# Mutating a minibinder against a transposase zinc-ribbon domain-containing protein

The binder covers a patch of helices and loops on a transposase zinc-ribbon domain-containing protein from Desulfobacterales. Leucine and phenylalanine side chains share this surface with glutamates and arginines. The binder itself has 63 residues and three helices.

Target sequence: METTENTATAINPGTPATFTAADALAAFGPEFLDAGFCQDWVLRRLHPAGVFCPGCGAAIEGDNRLQRFWNGLRLTCPACGKFFTALTGTFLARSQQSFTELVLLAFLLEAGFSNTETARLVRNHPNTVRMWRLKFETLKEVESLIHAH

Starting binder sequence: SKPFNPLELPEKLKEDPEAKNYLKKLLDELIEEFEKNPSISREEIIKRIKKAMEKAWDKFVAQ

A model of the two together, with the target as the first chain:
Amino acid sequence: METTENTATAINPGTPATFTAADALAAFGPEFLDAGFCQDWVLRRLHPAGVFCPGCGAAIEGDNRLQRFWNGLRLTCPACGKFFTALTGTFLARSQQSFTELVLLAFLLEAGFSNTETARLVRNHPNTVRMWRLKFETLKEVESLIHAH
Amino acid sequence: SKPFNPLELPEKLKEDPEAKNYLKKLLDELIEEFEKNPSISREEIIKRIKKAMEKAWDKFVAQ
Repeated sequence: METTENTATAINPGTPATFTAADALAAFGPEFLDAGFCQDWVLRRLHPAGVFCPGCGAAIEGDNRLQRFWNGLRLTCPACGKFFTALTGTFLARSQQSFTELVLLAFLLEAGFSNTETARLVRNHPNTVRMWRLKFETLKEVESLIHAH
Repeated sequence: SKPFNPLELPEKLKEDPEAKNYLKKLLDELIEEFEKNPSISREEIIKRIKKAMEKAWDKFVAQ
């Protein structure tokens, strides 16, 4: 599942049927498609186990380094010297889509809009949208396996 | 308690066909408007889509 509450660390496949308008507004309202929020959402999904150097695998520590990482800024691994960002080594490494566009794509595709409808709406080629659908489906499968544990 | 998850609204749309049809109608109208105005910026497109989603949210979730 998704996410509630508040709530006993439960990661549940379904959102509880009862949630308030305030909860819904917080989940969707002014934060939906906000650039900073979209960045944080995407980066947390790319790195659910924490922050590691993509070159040598060393755990990245230090409040300043972690702040740079989660803000999408470049940093240097203190162990091996590799220069990287939160996108290095991920399926987004060379993406030209903004984080806001990625969240919008994920939303539309998860809501069941077709590749063609989505492409017309966001001005991408349908093949580009299809590629993102496959990538998002792969991420969902990984998240499902993680939550099964 | 949990961080914002933009995919929670799509689950509501799957559960409520009326909400999905309402949003789809708004987005279909936007597609036609965007095709008539090829110079509209990507930022304005995203803003317009966000407003359509907020309307659907206000109508079907905030009640």

All structures and binding changes here are computed, not measured in the laboratory. Each mutant is made from the best design so far and compared with it.

## Lysine in place of Pro3 and phenylalanine in place of Lys20

The mutant with lysine at binder position 3 and phenylalanine at 20 is predicted to bind more avidly than the starting design. Neither residue at loop position 3 makes a lasting contact. In helix 2, Lys20 only grazes target Ala111 and Gly112, whereas Phe20 rests against target Phe113, which binder Leu23 now also reaches. Aromatic packing is a plausible cause, although the mutations are not separated. Both are carried forward.

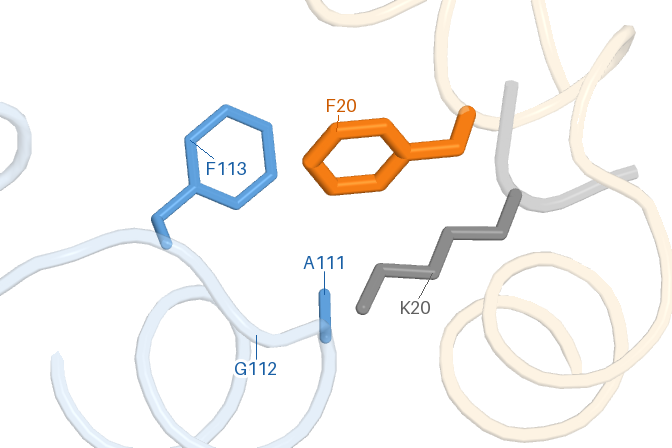
Phenylalanine in place of Lys20 near target Ala111, Gly112 and Phe113, with the old side chain gray, the new one orange and target residues blue. The close-ups each come from a single predicted structure, whose polar contacts are dashed; the text counts only contacts that most of the models share.

## Glutamate in place of Lys3 and alanine in place of Ile45

Glutamate at 3 with alanine at 45 gives about as tight a predicted binder as the best design so far. Position 3 still has no regular partner, and shortening Ile45 in helix 3 removes its contact with target Arg123. That contact seems dispensable, unless the mutations offset each other. Neither is kept.

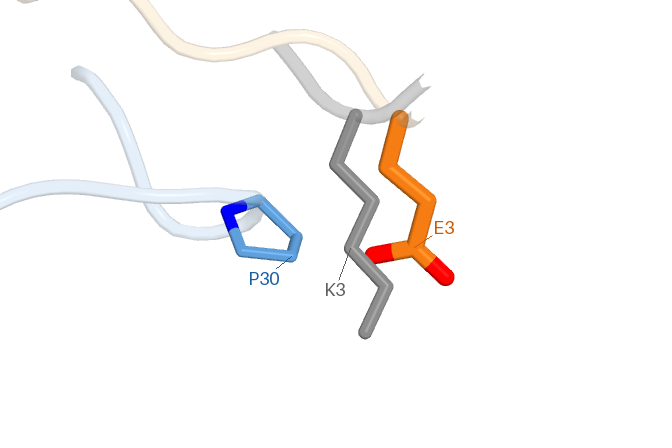
Glutamate in place of Lys3 near target Pro30, with the old binder laid onto the new pose.

## Valine in place of Pro6

With valine at position 6, predicted binding decreases. Pro6, in helix 1, lies against target Phe32; valine retains this contact and adds target Phe107. Elsewhere, binder Asp28 approaches the like-charged target Glu117. Proline's rigid ring may shape the start of the helix in a way that branched valine cannot. Proline stays.

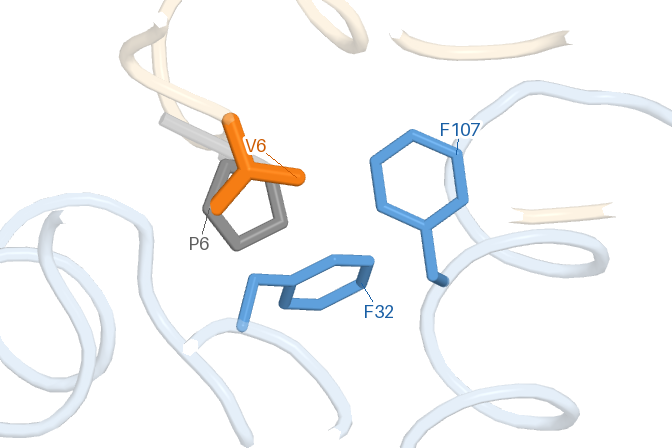
Valine in place of Pro6 beside target Phe32 and Phe107, with the old binder laid onto the new pose.

## Glutamate in place of Val61

Glutamate at position 61 is classed as affinity-neutral in the prediction. Neither side chain at this end of helix 3 engages the target. The pose shifts, however: binder Phe4 gains target Ala27 and Phe28, while binder Lys14 loses a salt bridge to target Glu110. With no net advantage, the mutation is set aside.

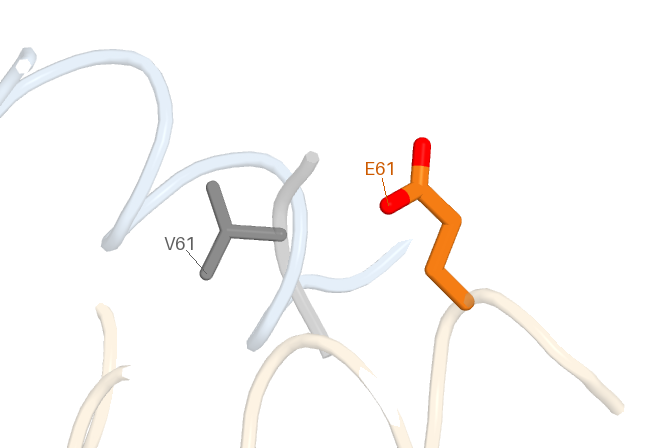
Glutamate in place of Val61, with the old binder laid onto the new pose and no target residue near enough to draw.

## Arginine in place of Glu35 and serine in place of Ile49

The mutant with arginine at 35 and serine at 49 is expected to bind less avidly, but its placement is too uncertain to describe new contacts. Glu35 in helix 2 had formed a salt bridge with target Arg120, and Ile49 in helix 3 had nestled against target Leu104 and Leu121. Either charge reversal or the loss of a hydrophobic side chain could be responsible. Both mutations are dropped.

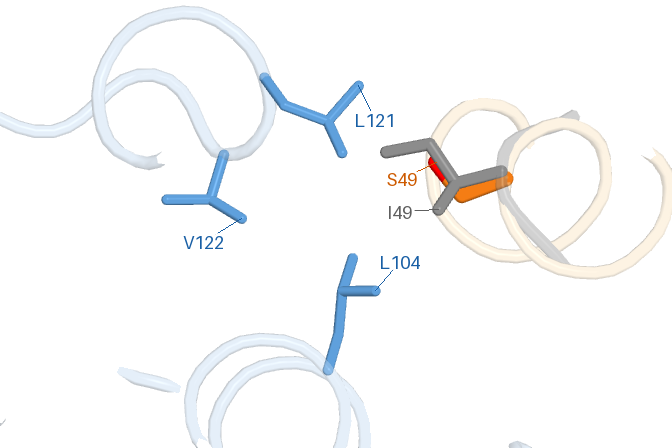
Serine in place of Ile49, shown with target Leu104, Leu121 and Val122.

## Glutamate in place of Pro10

Glutamate at position 10 yields a much tighter predicted binder. Pro10 in helix 1 contacts target Phe107 and Ala111. Glutamate keeps these and extends to target Glu110, despite their like charges, while binder Leu13 gains Phe107. The longer side chain, or a more regular helix without proline, may outweigh the repulsion. This mutant becomes the best design so far.

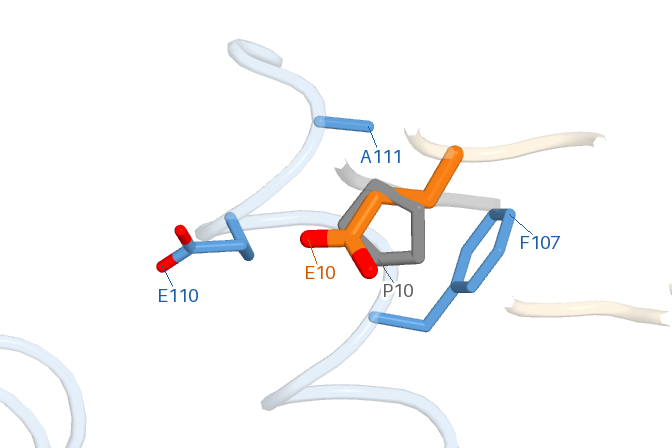
Glutamate in place of Pro10 beside target Phe107, Glu110 and Ala111.

## Proline in place of Leu27

For proline at position 27, the computed change in binding is a decrease. Leu27 spans target Phe113 and Leu121, whereas proline reaches only Leu121. Target Arg120 also exchanges its salt bridge with binder Glu35 for one with Asp28. Proline probably costs hydrophobic coverage and strains the middle of helix 2, and it is not adopted.

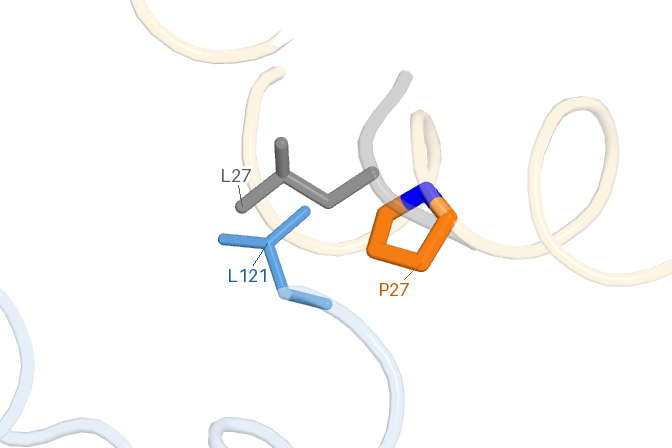
Proline in place of Leu27 near target Leu121, with the old binder laid onto the new pose.

## Methionine in place of Lys50 and asparagine in place of Met53

Methionine at 50 with asparagine at 53 is predicted to be strongly affinity-reducing. Both sit in helix 3. Methionine preserves the packing of Lys50 against target Phe32 and Leu33, but cannot supply its hydrogen bonds to the backbone of target Pro30 and Phe32. Asparagine brings a polar amide against target Phe32 and Phe107 and loses the contact of Met53 with target Leu108. Either change could account for the result, and neither is retained.

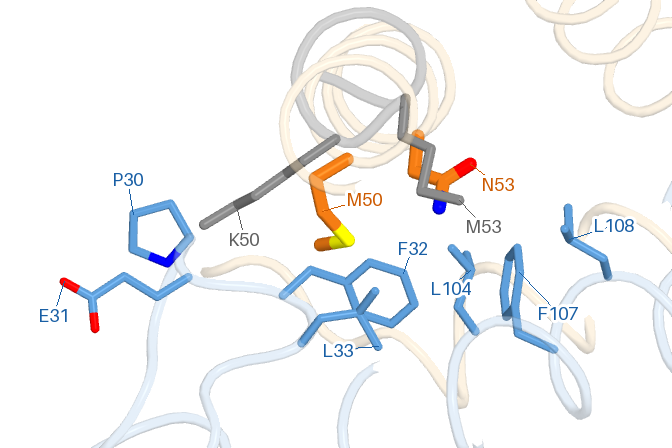
Methionine in place of Lys50 and asparagine in place of Met53, with target Pro30 through Leu33, Leu104, Phe107 and Leu108.

## Leucine in place of Phe20 and glutamate in place of Ile31

The mutant with leucine at 20 and glutamate at 31 is likely, by the prediction, to bind less avidly. Phe20 lies against target Gly112 and Phe113, while leucine only brushes Ala111 and Phe113. Glu31 gains a salt bridge to target Arg120 but gives up the contact of Ile31 with target Leu121, and binder Glu35 loses its own bridge to Arg120. The pair appears to sacrifice hydrophobic packing merely to relocate an ion pair. It is discarded.

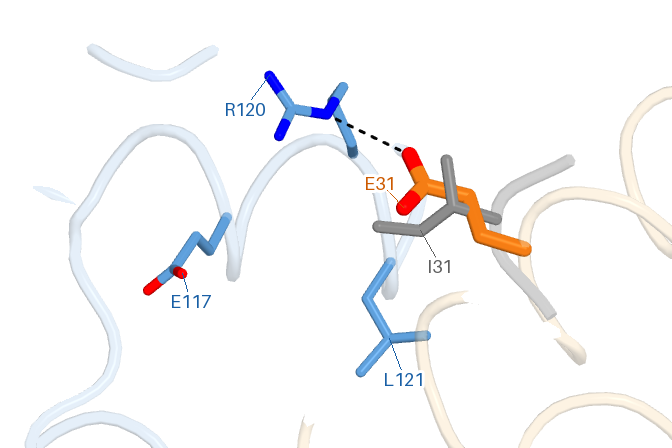
Glutamate in place of Ile31 near target Glu117, Arg120 and Leu121.

## Serine in place of Asn5

Serine at position 5 makes a much tighter binder in the model. Asn5, in the loop before helix 1, has no lasting contact, and serine merely skims target Phe28. Elsewhere, binder Phe4 gains target Pro30 and binder Leu23 gains target Phe107, while the Lys14 salt bridge to target Glu110 disappears. Serine's own contact hardly explains so large a gain; the smaller residue may let its neighbors settle better. Ser5 is carried forward.

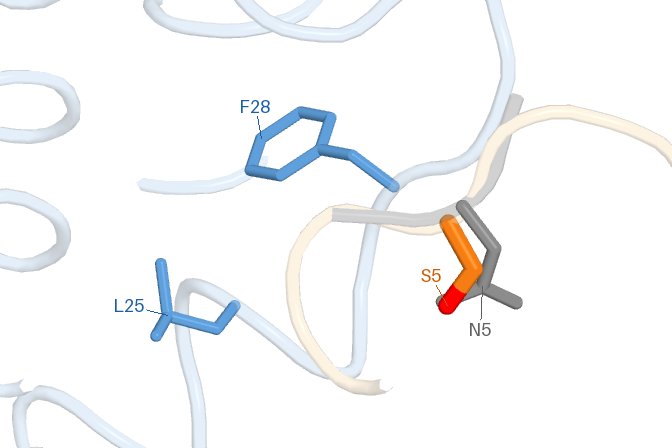
Serine in place of Asn5 near target Leu25 and Phe28.

## Tyrosine in place of Leu13

With tyrosine at position 13, predicted binding falls sharply. Leu13 in helix 1 meets target Phe107. Tyrosine touches both Phe107 and Ala111, but binder Glu10 loses Phe107 and binder Lys24 loses its packing against target Glu117. The bulky ring may crowd a space suited to leucine, which is retained.

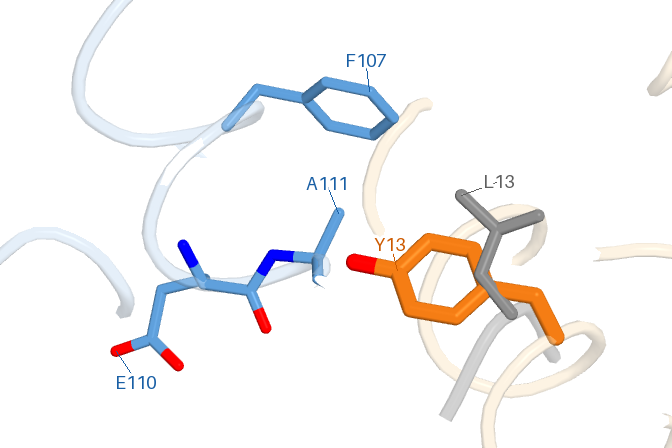
Tyrosine in place of Leu13 beside target Phe107, Glu110 and Ala111.

## Glutamate in place of Lys14

Glutamate at position 14 is computed to be affinity-neutral. Lys14 in helix 1 now has only glancing contact with target Glu110 and Ala111, and its replacement puts a negative charge near Glu110. Tolerance of this reversal suggests a peripheral site where water screens the charges. Lysine stays.

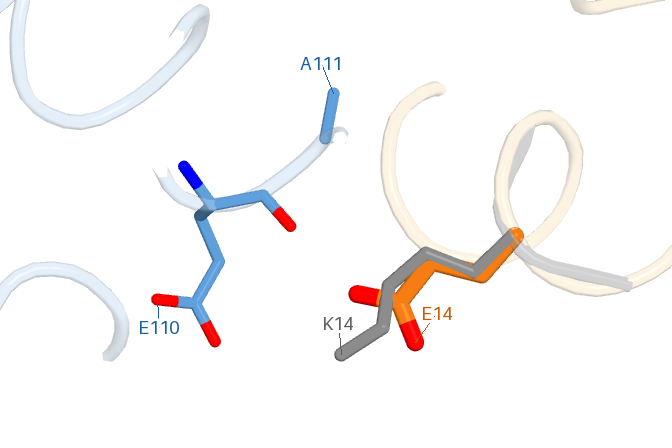
Glutamate in place of Lys14 near target Glu110 and Ala111.

## Proline in place of Lys3 and phenylalanine in place of Glu10

The mutant with proline at 3 and phenylalanine at 10 is expected to bind less avidly. Lys3 by now touches target Pro30, as does proline. Phe10 meets the same target residues as Glu10, namely Leu25, Phe107, Glu110 and Ala111, without the charge repulsion, although binder Leu23 loses Phe107. These contacts do not clearly explain the decline or assign it to either mutation. Both are left behind.

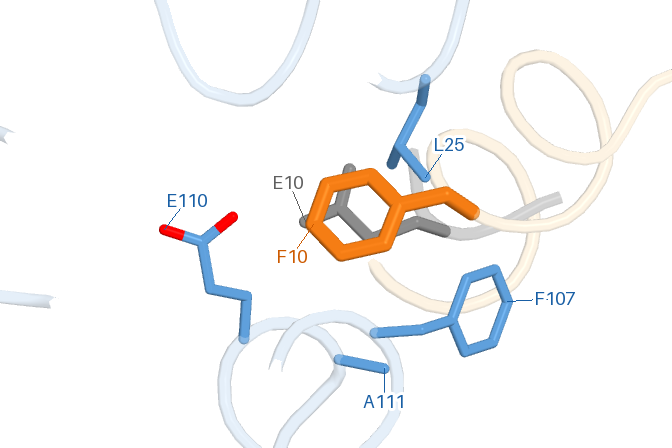
Phenylalanine in place of Glu10 among target Leu25, Phe107, Glu110 and Ala111.

## Arginine in place of Phe4

Arginine at position 4 produces a much looser predicted binder. Phe4, in the opening loop, lies against target Pro30 and Phe32, and arginine keeps only Phe32. Helix 1 changes partners too: binder Pro6 and Leu7 lose target Leu25, while Pro6 gains target Leu33 and Phe37. The aromatic ring seems to hold this end in position better than a flexible, charged chain. Phe4 remains.

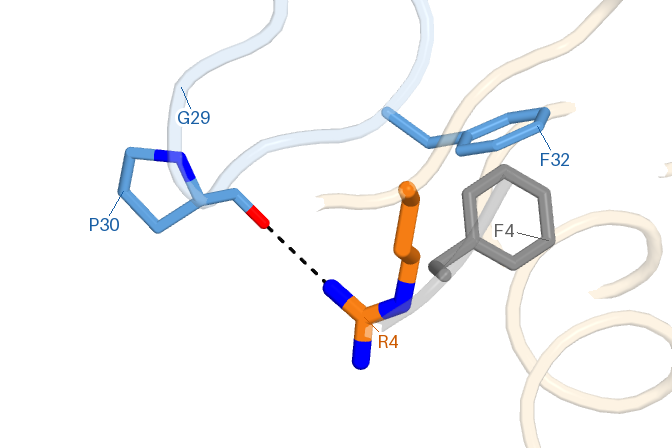
Arginine in place of Phe4 beside target Gly29, Pro30 and Phe32.

## Isoleucine in place of Pro6

For isoleucine at position 6, the model gives a large decrease in binding. Pro6 now fits against target Leu25, Phe28 and Phe32. Isoleucine keeps Phe32 and reaches Phe107 but loses the others, and binder Phe4 leaves target Pro30. As with valine, a branched hydrophobic residue seems a poor substitute for proline's compact shape. The mutation is not kept.

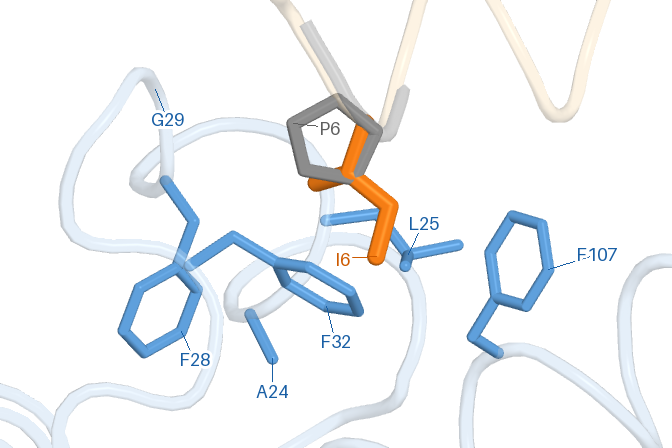
Isoleucine in place of Pro6, with target Ala24, Leu25, Phe28, Gly29, Phe32 and Phe107.

## Proline in place of Glu10

Proline at position 10 is classed as strongly affinity-reducing by the prediction. Of glutamate's target partners, it keeps Phe107 and loses Leu25, Glu110 and Ala111. Binder Leu13 and Leu23 also lose Phe107, and a restored salt bridge between binder Lys14 and target Glu110 does not compensate. This reversion isolates position 10 again and supports retaining glutamate.

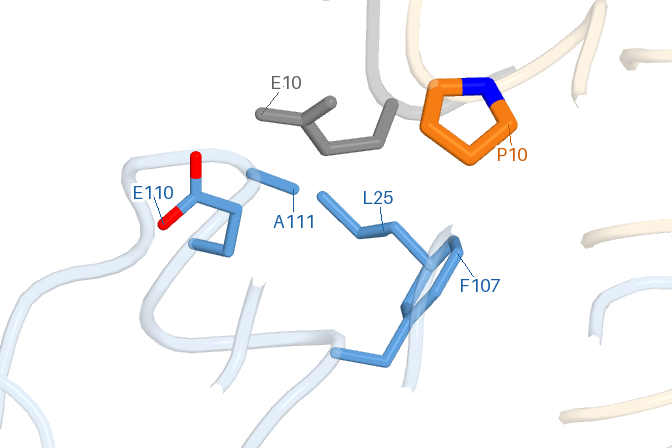
Proline in place of Glu10 near target Leu25, Phe107, Glu110 and Ala111.

## Lysine in place of Leu27

The mutant with lysine at position 27 is predicted to bind far less avidly. Lysine keeps leucine's contacts with target Phe113 and Leu121 and adds Glu117, though without a salt bridge. Farther away, binder Phe4, Leu7 and Glu10 lose target Pro30, Leu25 and Phe107, respectively. A charge on this hydrophobic surface probably unsettles the fit; like proline, lysine cannot match leucine's nonpolar bulk. Leu27 stays.

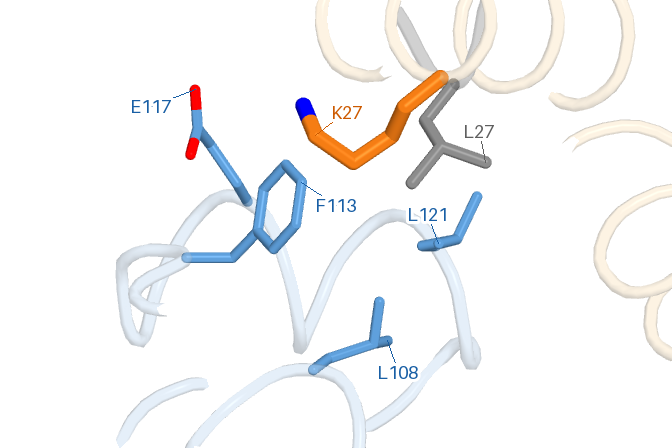
Lysine in place of Leu27 among target Leu108, Phe113, Glu117 and Leu121.

## The resulting design and what the target favors

The best design overall carries lysine in place of Pro3, serine in place of Asn5, glutamate in place of Pro10 and phenylalanine in place of Lys20. It is predicted to bind far better than the starting design, with a confidently modelled interface.

Final binder sequence: SKKFSPLELEEKLKEDPEAFNYLKKLLDELIEEFEKNPSISREEIIKRIKKAMEKAWDKFVAQ

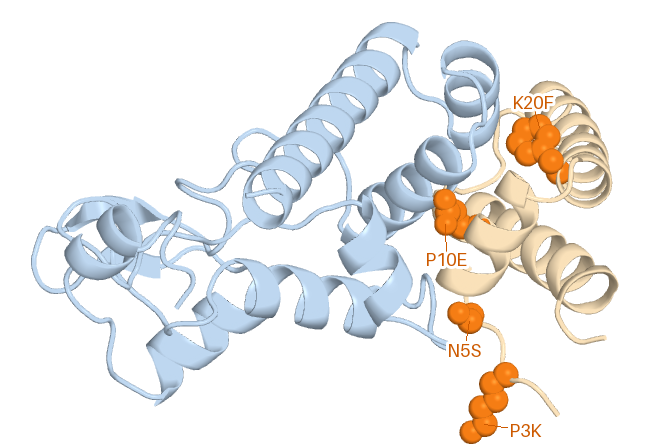
The final complex, with the target pale blue, the binder pale orange and side chains that differ from the start as orange spheres.

The predictions favor close hydrophobic coverage of target Phe32, Phe107, Phe113 and Leu121. Single mutations support aromatic Phe4, compact Pro6, small Ser5, and leucines at binder positions 13 and 27. At position 10 they favor glutamate over proline, even beside target Glu110. Paired mutations give less direct support to aromatic Phe20 and nonpolar Ile31, Ile49 and Met53, along with Lys50 for backbone hydrogen bonds and Glu35 opposite target Arg120. Binder Lys24 and Arg42 form salt bridges with target Glu117 and Glu101, but their importance is untested.

Binder positions 14 and 61 tolerate glutamate. The predictions disfavor positive charge at 4 or 27, proline at 10 or 27, branched side chains at 6 and a bulky ring at 13. Above all, they favor side chains that preserve their neighbors' packing over those that simply add a contact or a salt bridge.